Redesigning a minibinder for a bacterial YdeI/OmpD-associated family protein

The starting design is a helical minibinder of 78 residues, and the modelling finds no dependable way to seat it on its target, a bacterial YdeI/OmpD-associated family protein.

Target sequence: MPDFIKCALDERALMQAYLSRPAYQQNDYIGWIVRAKRPQTTEKRLLQMLEELETGGVYIKMRHPASARK

Starting design: EMTLDELIELIDALLNLPLAHHPKMRKGRRILRAIKRELKAIKAAGGVSSSELRRLVRRVIRAYRRDMEKVEEEVDSQ

In silico complex, binder last:
């Protein structure tokens, strides 16, 4: 996990929400954020992950209640 | 690791995304619908997903998502 993503999760107290996601979602979030070609896209995707972890039940804009419930 | 039901649910969720309606996603949508049809047939026959089947379906889903990521960046780069 890149340091800037780890720091963002820790700062927002969302690391446990992230770790509770299925492994494929965890891997997909990291890959999706780091594959951004522009810094603005990197930031947008990072903030979207953080918002989805906070809300629950969503994974990269997809409704996924079964995978997001804790 | 995902079950047949989880794979079908993921495919449905991918097909319902707003960017899924973008013209460049048309081929990907058709492939995902065909995959969903096959997974449902296996489930109806009382079958279970094999490791090979799950790996193949995950590769198709990954390719679809990479295409959507490219479309998203093209839209955002305006």
């Amino acid at each position: 996990m890149p340091d800037f993503i780890k720091c963002a999760l820790d700062e927002r107290a969302l690391m446990q929400a992230y770790l509770s996601r299925p492994a494929y979602q965890q891997n997909d979030y990291i890959g999706w954020i780091v594959r951004a070609k522009r810094p603005q896209t990197t930031e947008k995707r990072l903030l979207q992950m953080l918002e989805e972890l906070e809300t629950g039940g969503v994974y990269i804009k997809m409704r996924h209640p079964a995978s997001a419930r804790k | 690791e995902m079950t047949l039901d989880e794979l079908i649910e993921l495919i449905d969720a991918l097909l319902n995304l707003p960017l899924a309606h973008h013209p460049k996603m048309r081929k990907g949508r058709r492939i995902l619908r065909a995959i969903k049809r096959e997974l449902k047939a296996i489930k109806a026959a009382g079958g279970v997903s094999s490791s090979e089947l799950r790996r193949l379906v995950r590769r198709v889903i990954r390719a679809y998502r990479r295409d959507m990521e490219k479309v998203e960046e093209e839209v955002d780069s305006q």

All structures and binding effects here are computed, and only experiments could confirm them. Each candidate is made by changing the template, meaning the best binder so far, and is judged against it.

1. Problem: Suppose someone swaps in A13E, E73Q and S77N. Would that be an upgrade for binding? Solution: No, a predicted downgrade. The binder gains a negative charge in helix 1, while helix 3 loses one and trades a serine for asparagine. Neither version has a reliable placement, and no single change can be blamed.

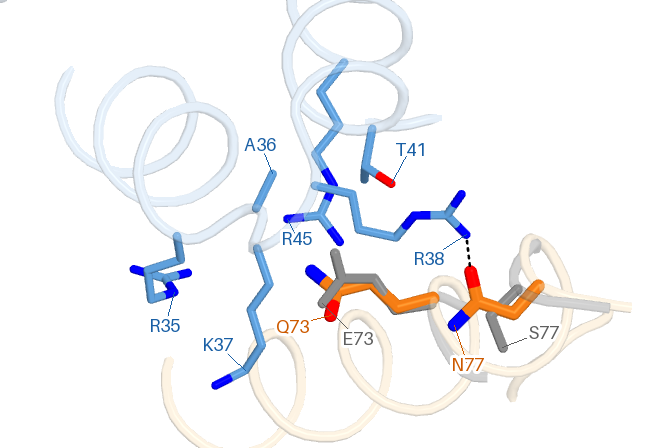
E73Q and S77N near target Lys37, Arg38 and Thr41, with old side chains gray, new ones orange and target residues blue. The close-ups each come from a single predicted structure, whose polar contacts are dashed; the description keeps to bonds found in a majority of the models.

2. Problem: Is the interaction with the target likely to be reinforced by D76N? Solution: No, it is predicted to be undermined. Asparagine keeps the shape of Asp76, near the end of helix 3, but drops its charge. The charge may therefore matter, though there are no trustworthy contacts to show how.

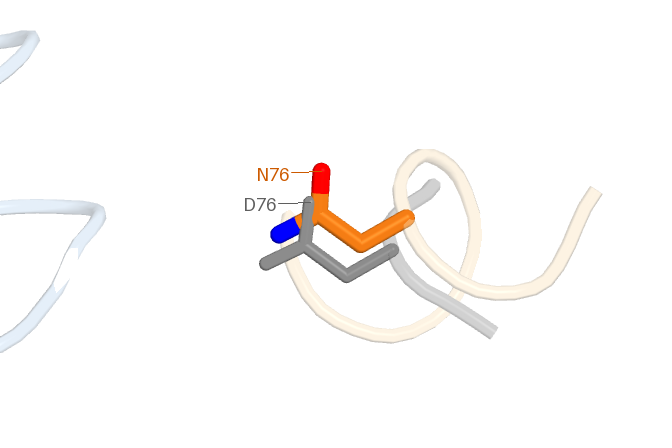
D76N, with no target residue close enough to draw.

3. Problem: If the binder carried P18I, would its binding get stronger? Solution: No, predicted binding stays about the same. Replacing proline can relax the backbone, but doing so here in helix 1 leaves the placement unresolved. The change is not kept.

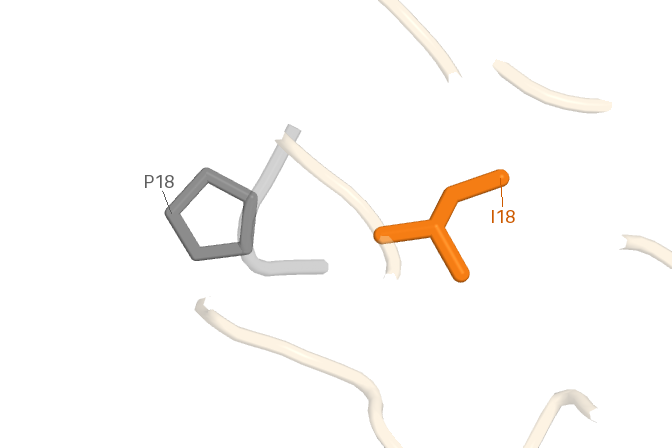
P18I, with no target residue near enough to appear.

4. Problem: Is R65Y likely to strengthen binding? Solution: No, it is expected to weaken it. A flexible, positive side chain in helix 3 becomes a neutral aromatic one. With neither version docking convincingly, contacts cannot explain the loss.

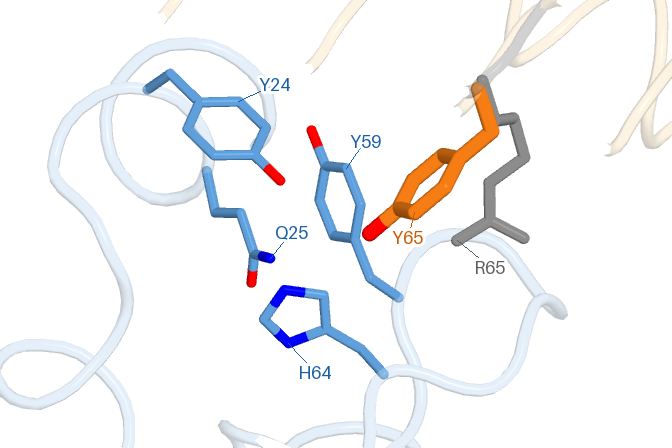
R65Y with target Tyr24, Gln25, Tyr59 and His64.

5. Problem: Do E9S, R65W and E73L compromise binding relative to the template? Solution: Yes, they compromise predicted binding. Helix 1 loses an acid, and two charged residues in helix 3 turn hydrophobic. The placement remains uncertain, and the three effects cannot be separated.

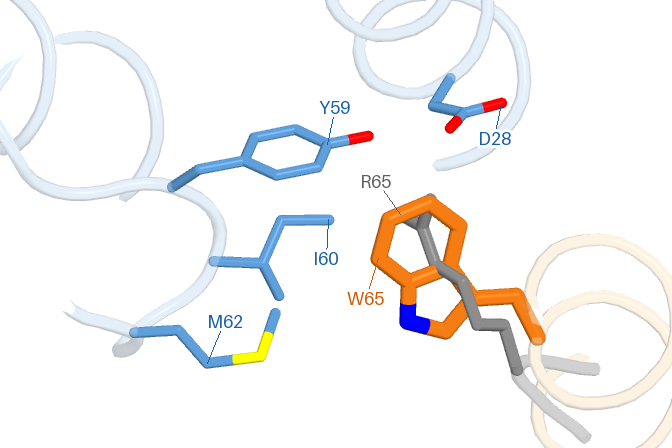
R65W with target Asp28, Tyr59, Ile60 and Met62.

6. Problem: Suppose someone swaps in D76V. Would that be an upgrade? Solution: No, a computed downgrade. Hydrophobic valine, like polar asparagine, falls short of Asp76. Lost charge is the common thread, although the binder still has no settled position in which to check this.

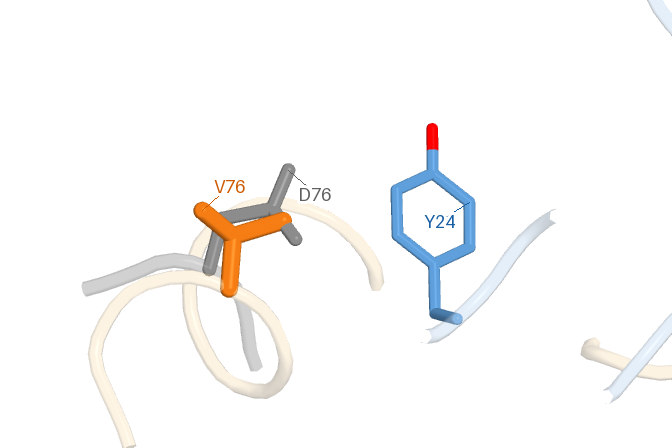
D76V with target Tyr24.

7. Problem: Is the interaction likely to be reinforced by E72Q? Solution: No, the prediction is that it suffers. Glutamine is close in size to glutamate but neutral, which hints that charge matters at this helix 3 position too. No reliable contacts are available for either version.

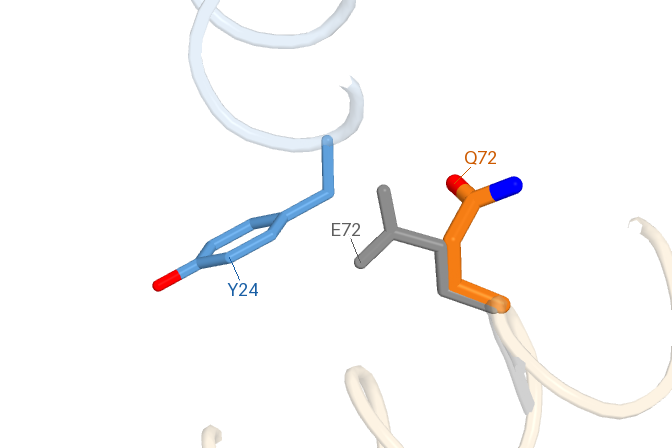
E72Q with target Tyr24.

8. Problem: If the binder carried D76G, would its binding get stronger? Solution: No, modelled binding weakens instead, and the docking stays ambiguous. Glycine can loosen a helix, but the missing carboxylate is the simpler inference, since it also covers asparagine and valine.

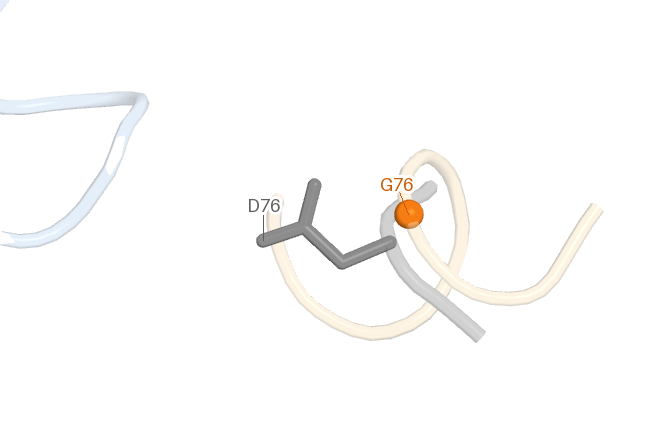
D76G, with no target residue within drawing range.

9. Problem: Is E69Q likely to strengthen binding? Solution: No, it is predicted to weaken it. Another helix 3 acid becomes an amide, suggesting that this stretch benefits from negative charge, though no dependable contacts show why. The starting design remains the template.

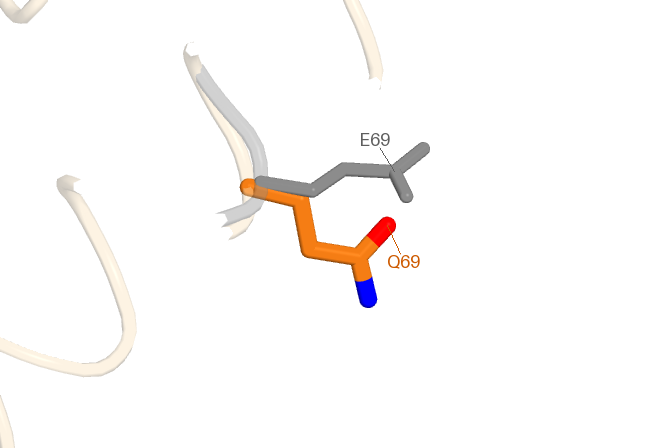
E69Q, with no target residue close enough to show.

10. Problem: Does L10F compromise binding relative to the template? Solution: No, it is a predicted improvement. The binder now takes up a well-defined position, with Phe10 in helix 1 resting against Tyr59 and Met62 of a target loop. The broad ring plausibly fits these aromatic and sulfur-containing side chains better than leucine does. This candidate becomes the template.

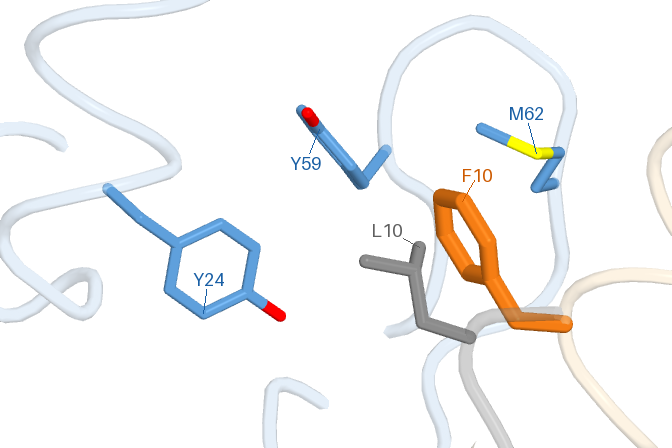
L10F with target Tyr24, Tyr59 and Met62.

11. Problem: Suppose someone swaps R65Y into this new template. Would that be an upgrade? Solution: No, a predicted downgrade again. In the template, Arg65 forms a salt bridge with target Asp28 and a hydrogen bond to target Tyr59. With tyrosine, the binder loses its clear placement, probably because a neutral ring cannot replace the charge pairing.

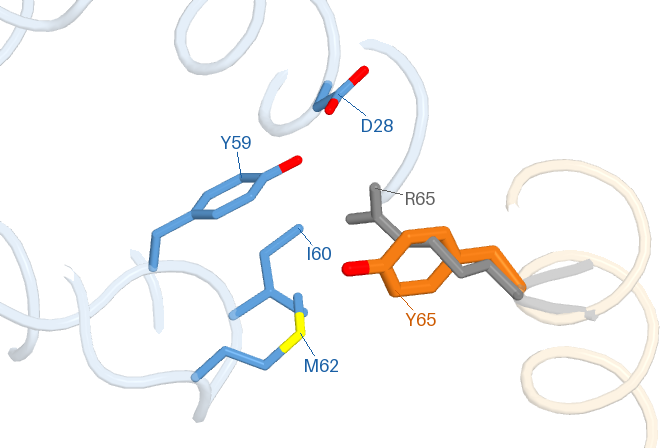
R65Y with target Asp28, Tyr59, Ile60 and Met62.

12. Problem: Is the interaction likely to be reinforced by L14V, L17I and E73D? Solution: No, it is computed to be undermined. The template's Leu14 lies against target Met62, and its Leu17 against Lys61 and Met62. Its Glu73 hydrogen-bonds to target Thr41 and the backbone of Lys37 and Arg38. The candidate no longer docks reliably. Each change preserves chemical character while altering reach or branching, so fit may be the trouble, but none is tested alone.

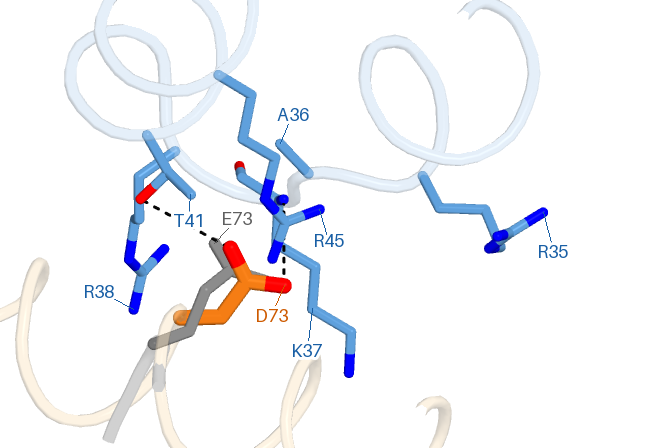
E73D with target Ala36, Lys37, Arg38 and Thr41.

13. Problem: If the binder carried M68E, would its binding get stronger? Solution: Yes, predicted binding gets far stronger. Met68 in helix 3 has no consistent partner, and Glu68 only grazes target Trp32, so direct contact hardly explains the gain. Elsewhere, binder Met2 and Val57 now meet target Tyr24, and binder Leu14 reaches target Ile60. Binder Arg66 also no longer sits near the like-charged target Arg35. Contacts from binder Leu17 to target Lys61 and the hydrogen bond from binder Arg65 to target Tyr59 are lost, but the overall seating may be better. M68E joins L10F in the template.

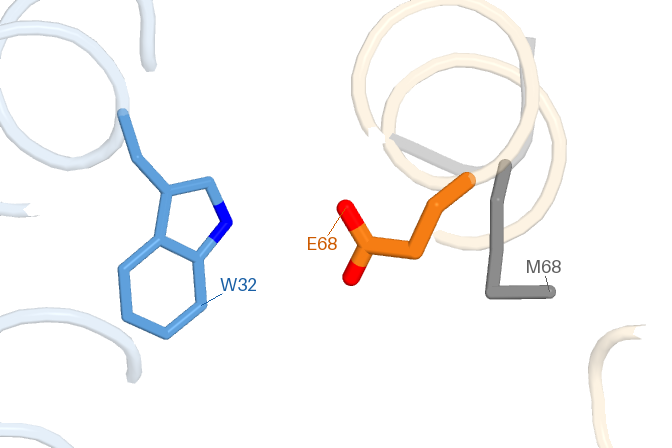
M68E with target Trp32.

14. Problem: Is F10T likely to strengthen binding? Solution: No, it is expected to weaken it. Where binder Phe10 presses on target Tyr59 and Met62, threonine merely brushes Met62. The binder shifts: its Leu14 leaves target Ile60, its Val57 and Ile61 leave target Tyr24, and its Arg66 again approaches target Arg35. The contacts given up with M68E return, evidently without compensating. Since leucine also trails phenylalanine, a large ring seems to suit this spot.

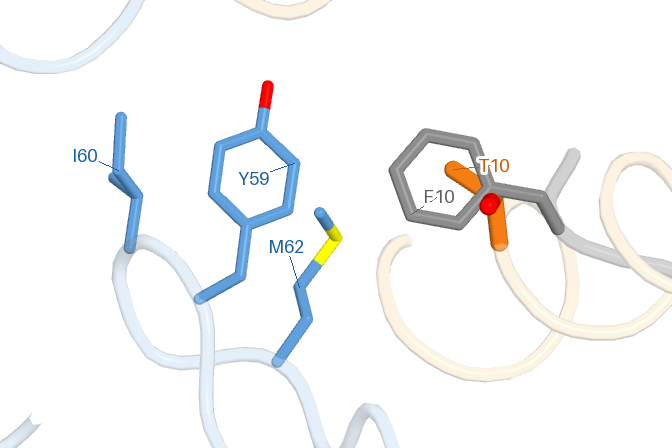
F10T with target Tyr59, Ile60 and Met62.

15. Problem: Does E72Q compromise binding relative to the current template? Solution: Yes, it compromises predicted binding severely. Binder Glu72 forms salt bridges with Lys44 and Arg45 on a target helix, and with glutamine no convincing arrangement remains. An amide can hydrogen-bond but cannot balance those positive charges, which likely accounts for so large a loss from so small a change.

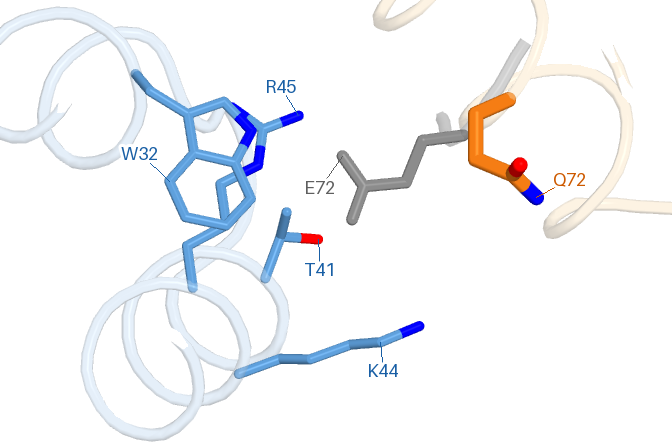
E72Q with target Trp32, Thr41, Lys44 and Arg45.

16. Problem: Suppose someone swaps in D76Y. Would that be an upgrade? Solution: No, a modelled downgrade. Binder Asp76 makes a salt bridge with target Lys44. The candidate sits differently, with its Tyr76 against target Ala23 and Tyr24. That packing apparently does not repay the lost charge, in keeping with the other neutral replacements here.

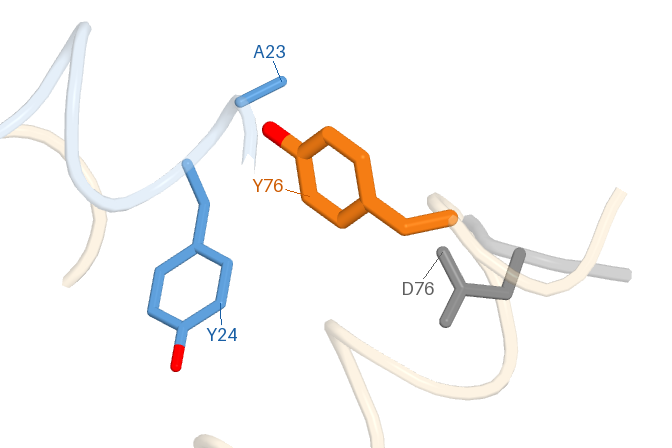
D76Y with target Ala23 and Tyr24.

17. Problem: Is the interaction likely to be reinforced by A13I, L17I and I61V? Solution: No, it is predicted to be badly undermined. The template's Ala13 and Leu17 both touch target Met62, while its Ile61 in helix 3 lies against target Tyr24 and Asp28. The candidate has no dependable placement. Crowding around Met62 or reduced reach toward Tyr24 could be responsible, but the changes arrive together.

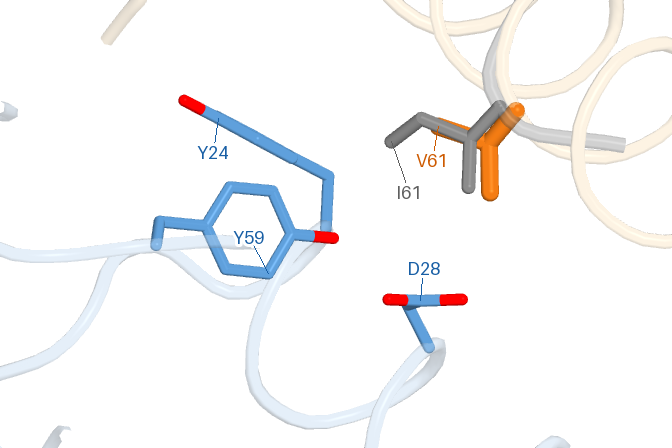
I61V with target Tyr24, Asp28 and Tyr59.

18. Problem: If the binder carried V57A, would its binding get stronger? Solution: No, computed binding weakens sharply. Binder Val57 in helix 3 leans on target Tyr24, and with alanine the docking becomes uncertain. A lone methyl group is probably too short to cover the ring, suggesting that even a small hydrophobic contact can help hold the binder in place.

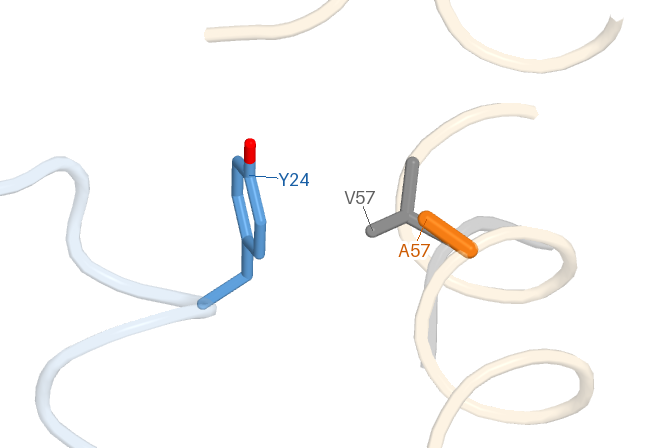
V57A with target Tyr24.

19. Problem: Are L17Y, P18I and Y64F likely to strengthen binding? Solution: Yes, they are predicted to. Binder Leu17 touches target Met62, whereas Tyr17 spans both Lys61 and Met62. In helix 3, Phe64 keeps tyrosine's contact with target Ile60 while shedding the hydroxyl. Binder position 18 has no lasting contact before or after, and binder Glu68 gains a hydrogen bond to target Trp32. Better coverage of the target loop is a plausible reason, but no change can claim the credit alone. All three are kept.

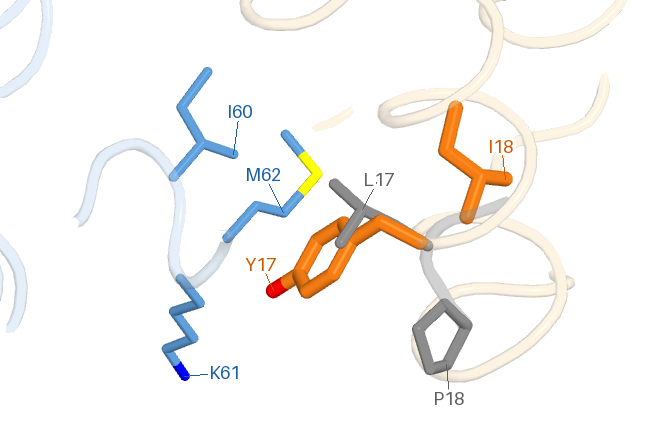
L17Y and P18I with target Ile60, Lys61 and Met62.

The best design overall is candidate 19, which carries L10F, L17Y, P18I, Y64F and M68E. It is predicted to bind far better than the starting design, with a confidently modelled interface.

Final design: EMTLDELIEFIDALLNYILAHHPKMRKGRRILRAIKRELKAIKAAGGVSSSELRRLVRRVIRAFRRDEEKVEEEVDSQ

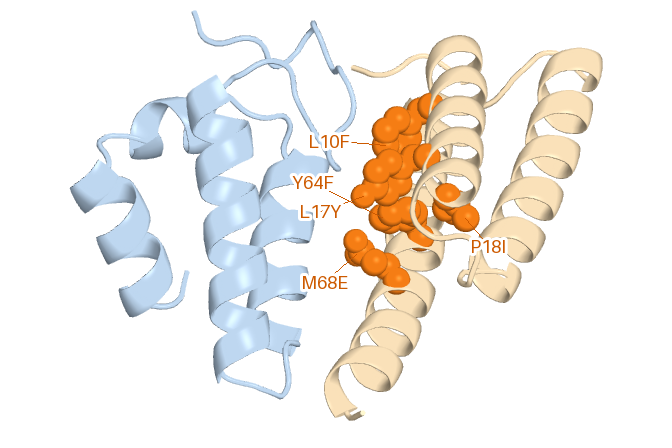
The final complex, with the target pale blue, the binder pale orange and side chains that differ from the start as orange spheres.

For this target, the predictions favor close hydrophobic packing on the loop from Tyr59 to Met62. The binder supplies it through Phe10, Ala13, Leu14, Tyr17 and Phe64, and the clearest evidence is for an aromatic ring at position 10. Target Tyr24 is covered by binder Met2, Val57 and Ile61, with position 57 appearing to need more bulk than alanine offers.

The predictions also favor matched charges along helix 3. Binder Arg65 pairs with target Asp28, while binder Glu69, Glu72, Glu73 and Asp76 face the target's basic Arg35, Lys37, Lys44 and Arg45. Glutamate is strongly preferred to methionine at binder position 68, beside target Trp32, although its contacts explain little of that preference. The changes to avoid are neutralizing the acids at 69, 76 and especially 72, replacing Arg65 with an aromatic residue, and shrinking the side chains at 10 or 57.